Client: The target is a MerR family transcriptional regulator from Streptomyces.

Target sequence: MTADDSFGRLDDADYPAYTMGRAAEMLGTTQSFLRAVGDARLITPLRSAGGHRRYSRYQLRIAARARELVDHGTPIEAACRIVILEDQLGEAQRINAEHRRAAEASKPPAA

Starting binder: MNLTPEQRAIYERFFDRMQRRYDARQGRVSHLGLNRLFQQVMEESVADEPDISREDRAAVQLALYREWRRRVRAQ

Folding the sequences together gives this model.
Amino acid sequence: MTADDSFGRLDDADYPAYTMGRAAEMLGTTQSFLRAVGDARLITPLRSAGGHRRYSRYQLRIAARARELVDHGTPIEAACRIVILEDQLGEAQRINAEHRRAAEASKPPAA
Amino acid sequence: MNLTPEQRAIYERFFDRMQRRYDARQGRVSHLGLNRLFQQVMEESVADEPDISREDRAAVQLALYREWRRRVRAQ
């Protein structure tokens, strides 16, 4: 299967298959929400040759997390920042865990 | 991805910028961090080369996005 075979893209969560209208429908939200999420730089949909936004399923999952926060009263700019901070925290925790494992592995045996 | 020779030249320039920014992070880039980095690189690259057609830009952006997402999934 070649990398540019559009039929194989149905099972690729990173392929930008969905229009803004379809994406909003899938999320149960509005196109205005999706524009706001893009303006906050939480996700950046690719553009078709005609200039239309295209979203991947991966990007929709990210937007869904922000929508959940907004639905519970968080302003959208803050919701996008929270999702970004959650991701950064997860990466920092992964790095710290790697450092602890490396330190434990190099530790001399106890007397 | 089937890029024309002109699109491939654009792709290589944008790829080099992305690679430099990624290397500056010493490989410490989260999943969303990679997407933000990609967004920044694309915005800067398009701003530096405003004469690239929408068609060429779209083809190059898709090819770059898929390559860098592939790299993230491989980690």
């Amino acid at each position: 299967m070649t990398a540019d075979d559009s039929f194989g893209r149905l099972d690729d969560a990173d392929y930008p298959a969905y229009t803004m209208g379809r994406a909003a429908e899938m999320l149960g939200t509005t196109q205005s929400f999706l524009r706001a999420v893009g303006d906050a730089r939480l996700i950046t949909p690719l553009r078709s040759a005609g200039g239309h936004r295209r979203y991947s399923r991966y990007q929709l999952r990210i937007a869904a997390r922000a929508r959940e926060l907004v639905d519970h009263g968080t302003p959208i700019e803050a919701a996008c920042r929270i999702v970004i901070l959650e991701d950064q925290l997860g990466e920092a925790q992964r790095i710290n865990a790697e450092h602890r494992r490396a330190a434990e592995a190099s530790k001399p045996p106890a007397a | 991805m089937n890029l024309t020779p002109e699109q491939r030249a654009i792709y290589e320039r944008f790829f080099d910028r992305m690679q430099r920014r990624y290397d500056a992070r010493q490989g410490r880039v989260s999943h969303l961090g990679l997407n933000r980095l990609f967004q920044q690189v694309m915005e800067e690259s398009v701003a530096d080369e405003p004469d690239i057609s929408r068609e060429d830009r779209a083809a190059v952006q898709l090819a770059l996005y898929r390559e860098w997402r592939r790299r993230v999934r491989a980690q």

Consultant: Every structure and outcome here is a computed prediction, with no binding measurements behind it.

Client: Would the binder's Arg73→Lys mutant bind less well than the starting design?

Consultant: No, it is predicted to bind about as well. Arginine in helix 3 forms salt bridges with target Asp12 and Asp14. Lysine keeps the charge and the Asp14 bridge, which seems sufficient. The start remains the running best.

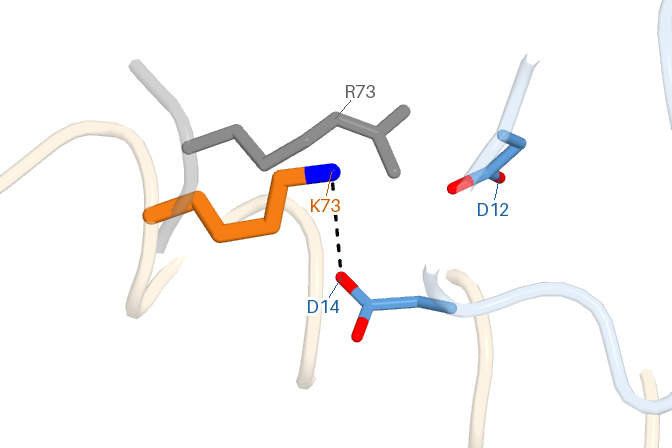
Arg73→Lys beside target Asp12 and Asp14, with the old side chain gray, the new one orange and target residues blue. These views use one predicted model apiece and draw its polar contacts as dashes; the text goes by what most predictions agree on, which may be fewer bonds.

Client: Is Phe38→Leu bad news for binding?

Consultant: Neither good nor bad in the prediction, so it is not kept. The helix 2 phenylalanine rests against target Leu46. The smaller leucine has no lasting contact, but binder Gln61 now meets Leu46, possibly compensating.

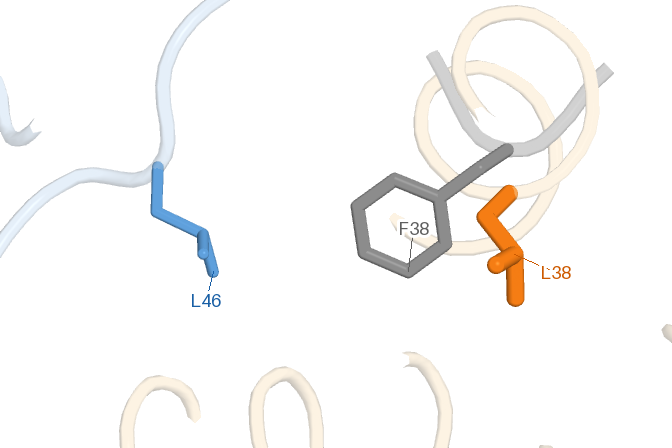
Phe38→Leu beside target Leu46.

Client: How does Leu62→Phe/Arg66→His look?

Consultant: Unremarkable, with modelled binding about the same. In helix 3, phenylalanine keeps leucine's contact with target Pro16 and adds target Leu46 and Arg54. Histidine trades packing on target Tyr15 for a hydrogen bond to Asp12. Neither edit is kept.

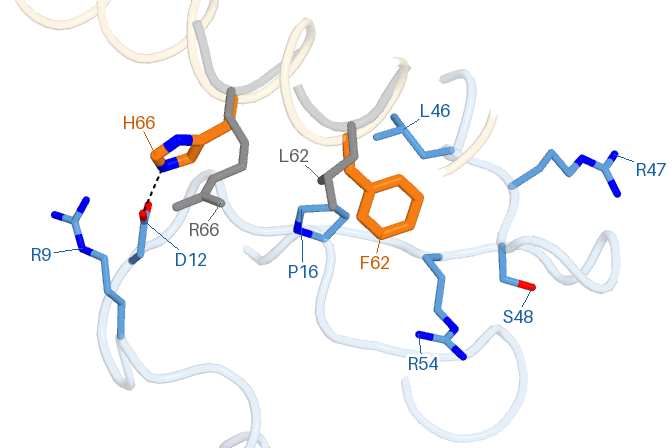
Leu62→Phe/Arg66→His with target Asp12, Pro16, Leu46 and Arg54.

Client: Would Arg36→Trp/Glu43→Gln bind less well than the running best?

Consultant: No, about as well, by prediction. In helix 2, Arg36 only grazes the target, whereas tryptophan lies against target Arg41 and hydrogen-bonds to its backbone. Glutamine gives up Glu43's salt bridge to that same arginine. Gain and loss may cancel, and the start stays.

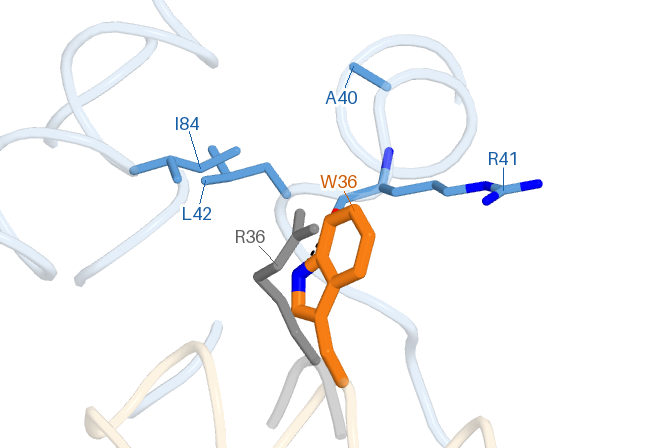
Arg36→Trp with target Arg41, Leu42 and Ile84.

Client: Is Glu55→Asn bad news?

Consultant: It makes little predicted difference and is not kept. Either helix 3 side chain merely brushes target Ala49, so the charge probably matters little there.

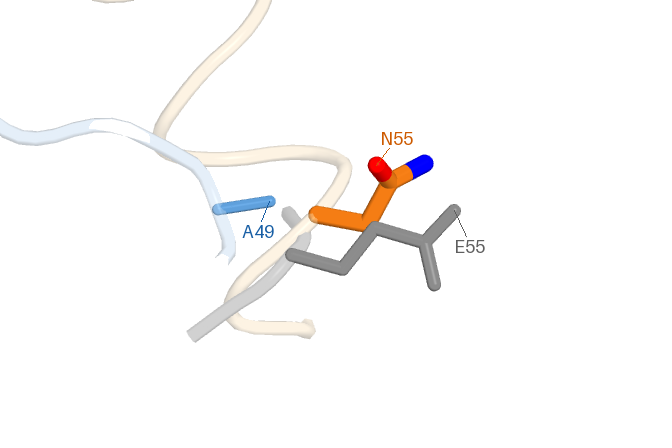
Glu55→Asn near target Ala49.

Client: How does Asn35→Lys look for binding?

Consultant: Poor; predicted binding deteriorates. The helix 2 asparagine hydrogen-bonds to target Tyr58, and the mutant cannot be placed reliably. The earlier mutants lose that bond harmlessly, so lysine's length or charge is the likelier problem.

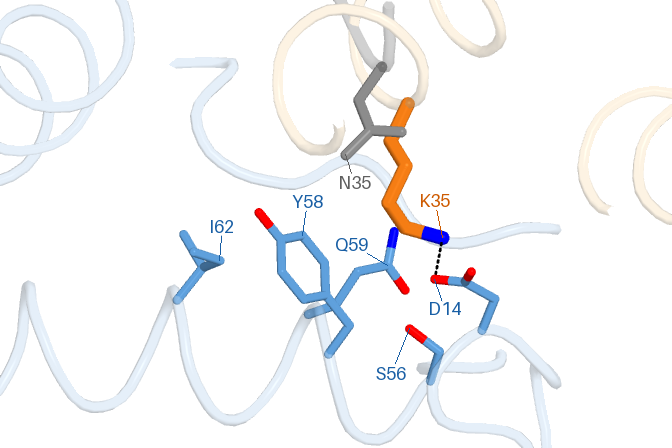
Asn35→Lys with target Tyr58, Gln59 and Ile62.

Client: Would Asn35→Ile/Glu55→Phe bind less well?

Consultant: Yes, less well in the model, with no dependable bound arrangement. Isoleucine's side chain cannot hydrogen-bond to target Tyr58, while Glu55 only skims target Ala49. I suspect binder position 35 prefers something small and polar, though phenylalanine may contribute.

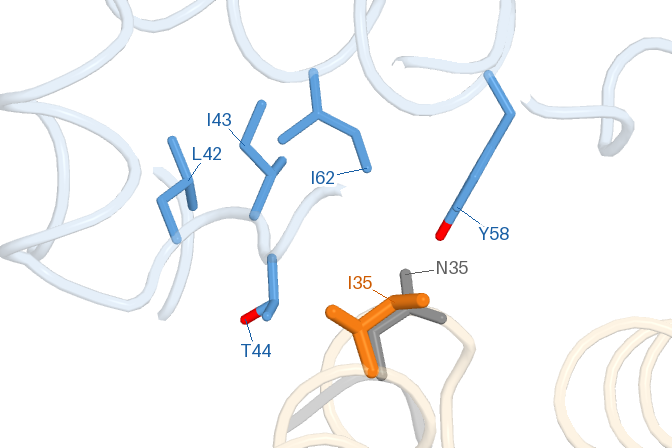
Asn35→Ile, overlaid on the earlier design's pose, with target Thr44, Tyr58 and Ile62.

Client: Is Arg54→Gln/Arg69→Glu/Arg73→Phe bad news?

Consultant: Yes, binding is expected to weaken, and the mutant's placement is uncertain. Binder Arg54 hardly reaches target Ala49 and Gly50, but Arg69 pairs with target Asp14, and Arg73 with both Asp12 and Asp14. Removing those helix 3 bridges while adding a negative charge plausibly repels this acidic loop.

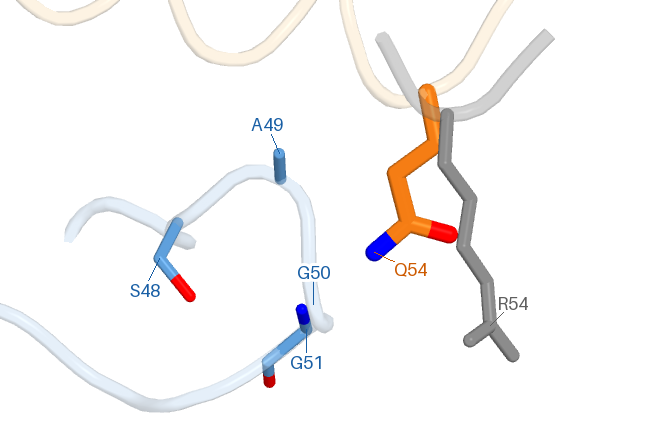
Arg54→Gln with target Ser48, Ala49, Gly50 and Gly51.

Client: How does Arg28→Asn/Arg54→Leu/Gln61→Phe look?

Consultant: Poor; computed binding falls, and no trustworthy complex emerges. Beforehand, the binder's loop residue Arg28 leans on target Ile95, while its Arg54 and Gln61 lightly touch the target's strands. These contacts don't reveal which edit is responsible.

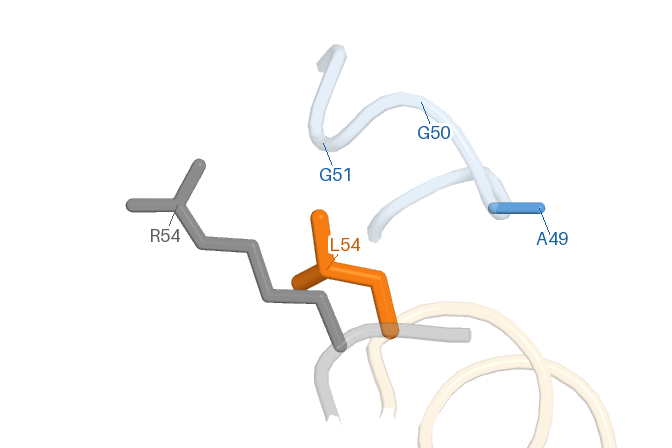
Arg54→Leu with target Ala49, Gly50 and Gly51.

Client: Would Ser30→Asn/Arg36→Glu/Glu43→Asp bind less well?

Consultant: Yes, the prediction is weaker, with no reliable docking. In the running best, binder Ser30 hydrogen-bonds from its loop to target Asp87, and binder Glu43 pairs with target Arg41. A bulkier loop residue or shorter acid could spoil either fit, and the charge reversal at 36 may also matter.

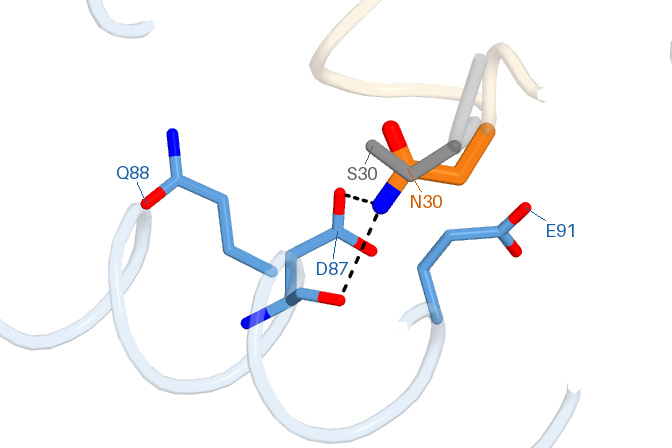
Ser30→Asn with target Asp87, Gln88 and Glu91.

Client: Is Leu32→Asp/Arg36→Gly bad news?

Consultant: Yes, bad news for predicted binding, and the new contacts are uncertain. Leu32 in helix 2 nestles against target Ile62, Val83 and Asp87. Aspartate would put a negative charge beside hydrophobic groups and another acid, while glycine may loosen the helix.

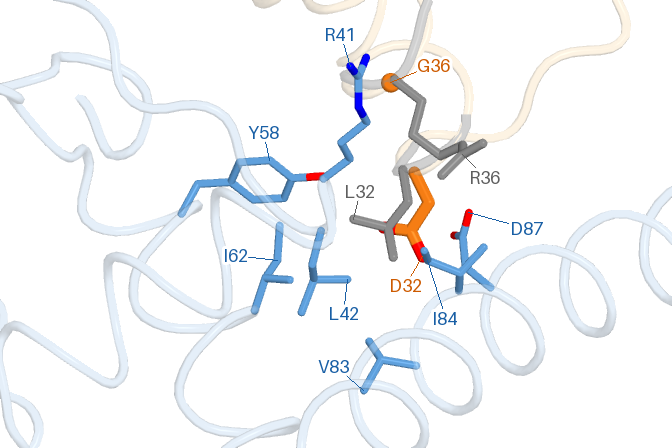
Leu32→Asp/Arg36→Gly, overlaid on the earlier design's pose, with target Arg41, Ile62, Val83 and Asp87.

Client: How does Arg69→Met look?

Consultant: Very promising: predicted binding improves greatly, making this the running best. Arginine lies against target Asp14 and Tyr58, with a salt bridge to Asp14; methionine keeps only the Asp14 packing. Binder His31 now hydrogen-bonds to Asp14 and rests on Tyr58. Binder Leu32 leaves target Val83 and switches its backbone hydrogen bond from target Asp87 to Tyr58. The smaller, neutral side chain may let helix 2 seat better.

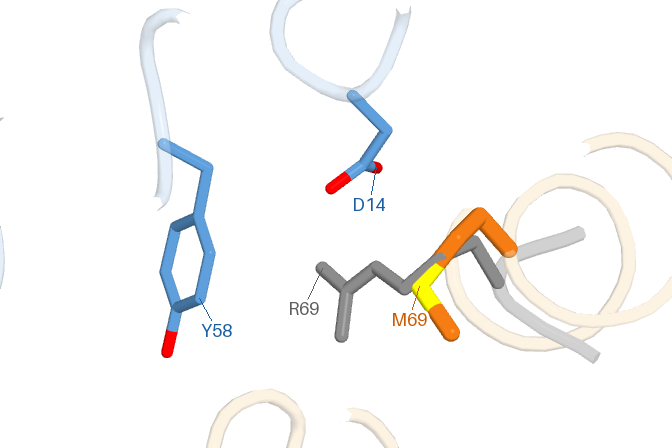
Arg69→Met with target Asp14 and Tyr58.

Client: Would Arg36→Lys/Phe38→Ile/Glu43→Gln bind less well than this running best?

Consultant: Yes, far less well in the prediction. With Met69 present, binder Arg36 hydrogen-bonds to the backbone of target Arg41 and contacts Ile84. Binder Glu43 pairs with that arginine, and Phe38 grazes target Leu46. None of the replacements holds a steady contact. Glu43→Gln is tolerated earlier alongside Trp36, which grips Arg41, so losing both links may be what hurts.

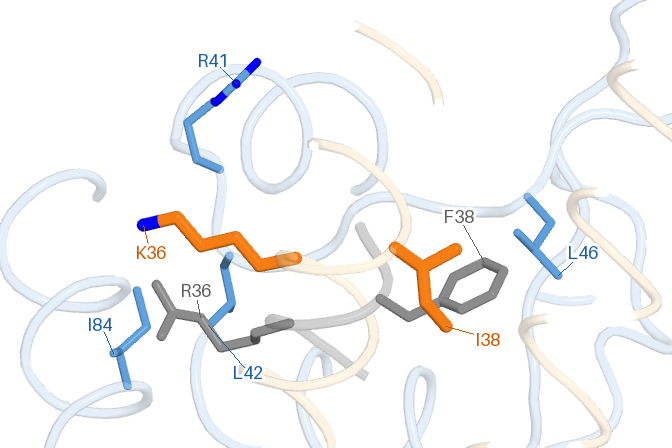
Arg36→Lys/Phe38→Ile with target Arg41, Leu46 and Ile84.

Client: Is His31→Lys/Arg54→Met bad news?

Consultant: Neither good nor bad for modelled binding, so the running best stands. Lysine replaces histidine's hydrogen bond to target Asp14 with a salt bridge and still meets Tyr58, apparently filling the same role. Methionine keeps arginine's contact with target Ala49 and adds Gly51.

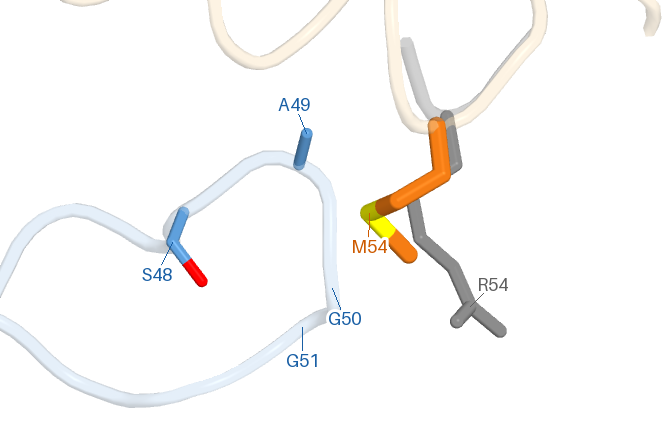
Arg54→Met with target Ser48, Ala49, Gly50 and Gly51.

Client: How does Phe38→His/Arg66→Leu look?

Consultant: Promising: computed binding improves, and both edits carry forward. Histidine sits against target Leu46, which phenylalanine only skims, and binder Gln61 gains contacts with Leu46 and the backbone of target Arg47. Leucine keeps the packing on target Tyr15 while removing a positive charge near target Arg9. That could ease repulsion, but the earlier His66 mutant brings no gain, and neither edit is isolated.

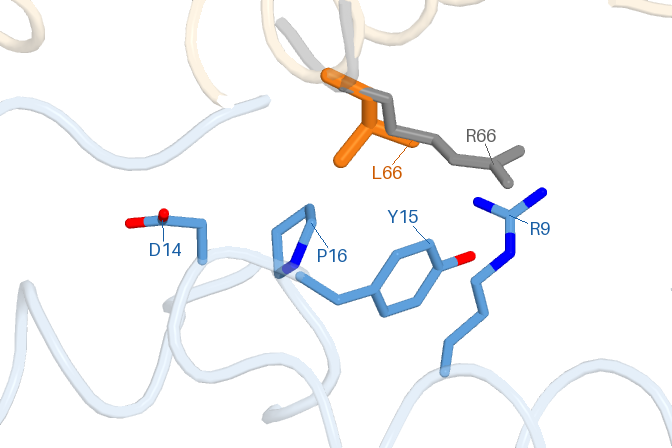
Arg66→Leu with target Arg9, Asp14, Tyr15 and Pro16.

Client: Would Val29→Ser/Val72→Tyr/Arg73→Lys bind less well?

Consultant: No, it is predicted to bind better and becomes the running best. The edited residues' contacts don't explain why: before and after, position 29 brushes target Glu91, 72 has no stable partner, and 73 bridges target Asp12 and Asp14. The benefit may be indirect, since binder Arg28 gains salt bridges to target Glu91 and Glu98, and binder Arg54 now hydrogen-bonds to the backbone of target Ala49.

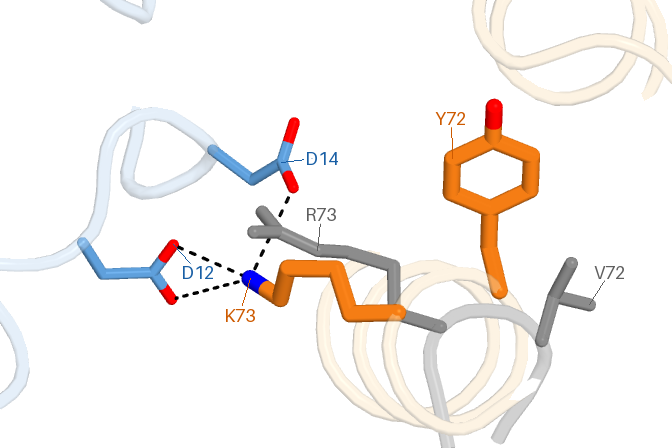
Val72→Tyr/Arg73→Lys with target Asp12 and Asp14.

Client: Is Leu32→Asp/Gln39→Asp/Ala58→Asp bad news?

Consultant: Yes, predicted binding drops steeply, leaving no credible placement. In the running best, binder Leu32 contacts target Ile62 and Asp87, Gln39 meets target Thr44, and Ala58 fits against target Ser48 and Ala49. Burying acids at these sites is probably costly. Both mutants containing Asp32 fare worse, though neither isolates it.

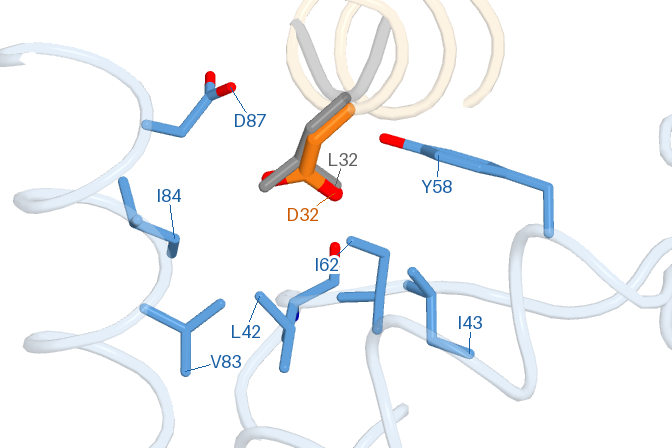
Leu32→Asp, overlaid on the earlier design's pose, with target Tyr58, Ile62, Val83 and Asp87.

Client: Which design ranks highest overall?

Consultant: The one carrying Val29→Ser/Phe38→His/Arg66→Leu/Arg69→Met/Val72→Tyr/Arg73→Lys. It is predicted to bind far better than the start, with a confidently modelled interface.

Its sequence: MNLTPEQRAIYERFFDRMQRRYDARQGRSSHLGLNRLHQQVMEESVADEPDISREDRAAVQLALYLEWMRRYKAQ

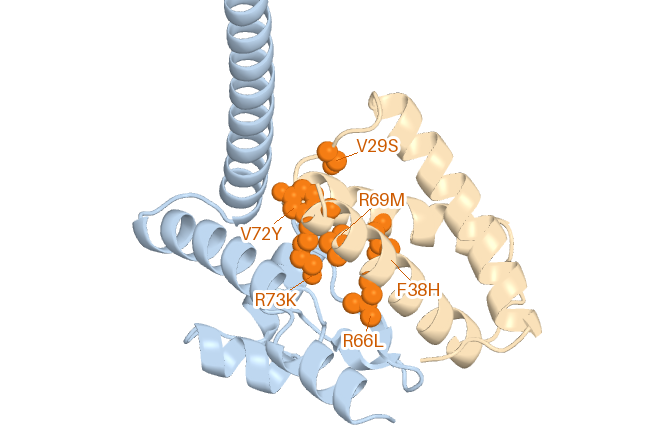
The whole final complex, with the target pale blue, the binder pale orange and side chains that differ from the start as orange spheres.

Client: What does this target want from a binder?

Consultant: Most clearly, the predictions favor methionine over arginine at binder position 69, accompanied by histidine or lysine at 31 to engage target Asp14 and Tyr58. They also favor hydrophobic leucine at 32 against target Ile62, small polar asparagine at 35 beside target Tyr58 and Gln59, and a hold on target Arg41 through a hydrogen-bond donor at 36 and glutamate at 43.

In the best model, binder His38, Gln61, Leu62 and Tyr65 cover target Leu46, with neutral Leu66 on target Tyr15 and small Ala58 against target Ala49. Positive side chains at binder 28 and 73 meet the target's acidic patches, and binder Ser30 hydrogen-bonds to target Asp87.

The predictions disfavor lysine at binder 35. On the less certain evidence of combined edits, they also argue against isoleucine there, acids at 32, 39, 58 or 69, and giving up both links to target Arg41.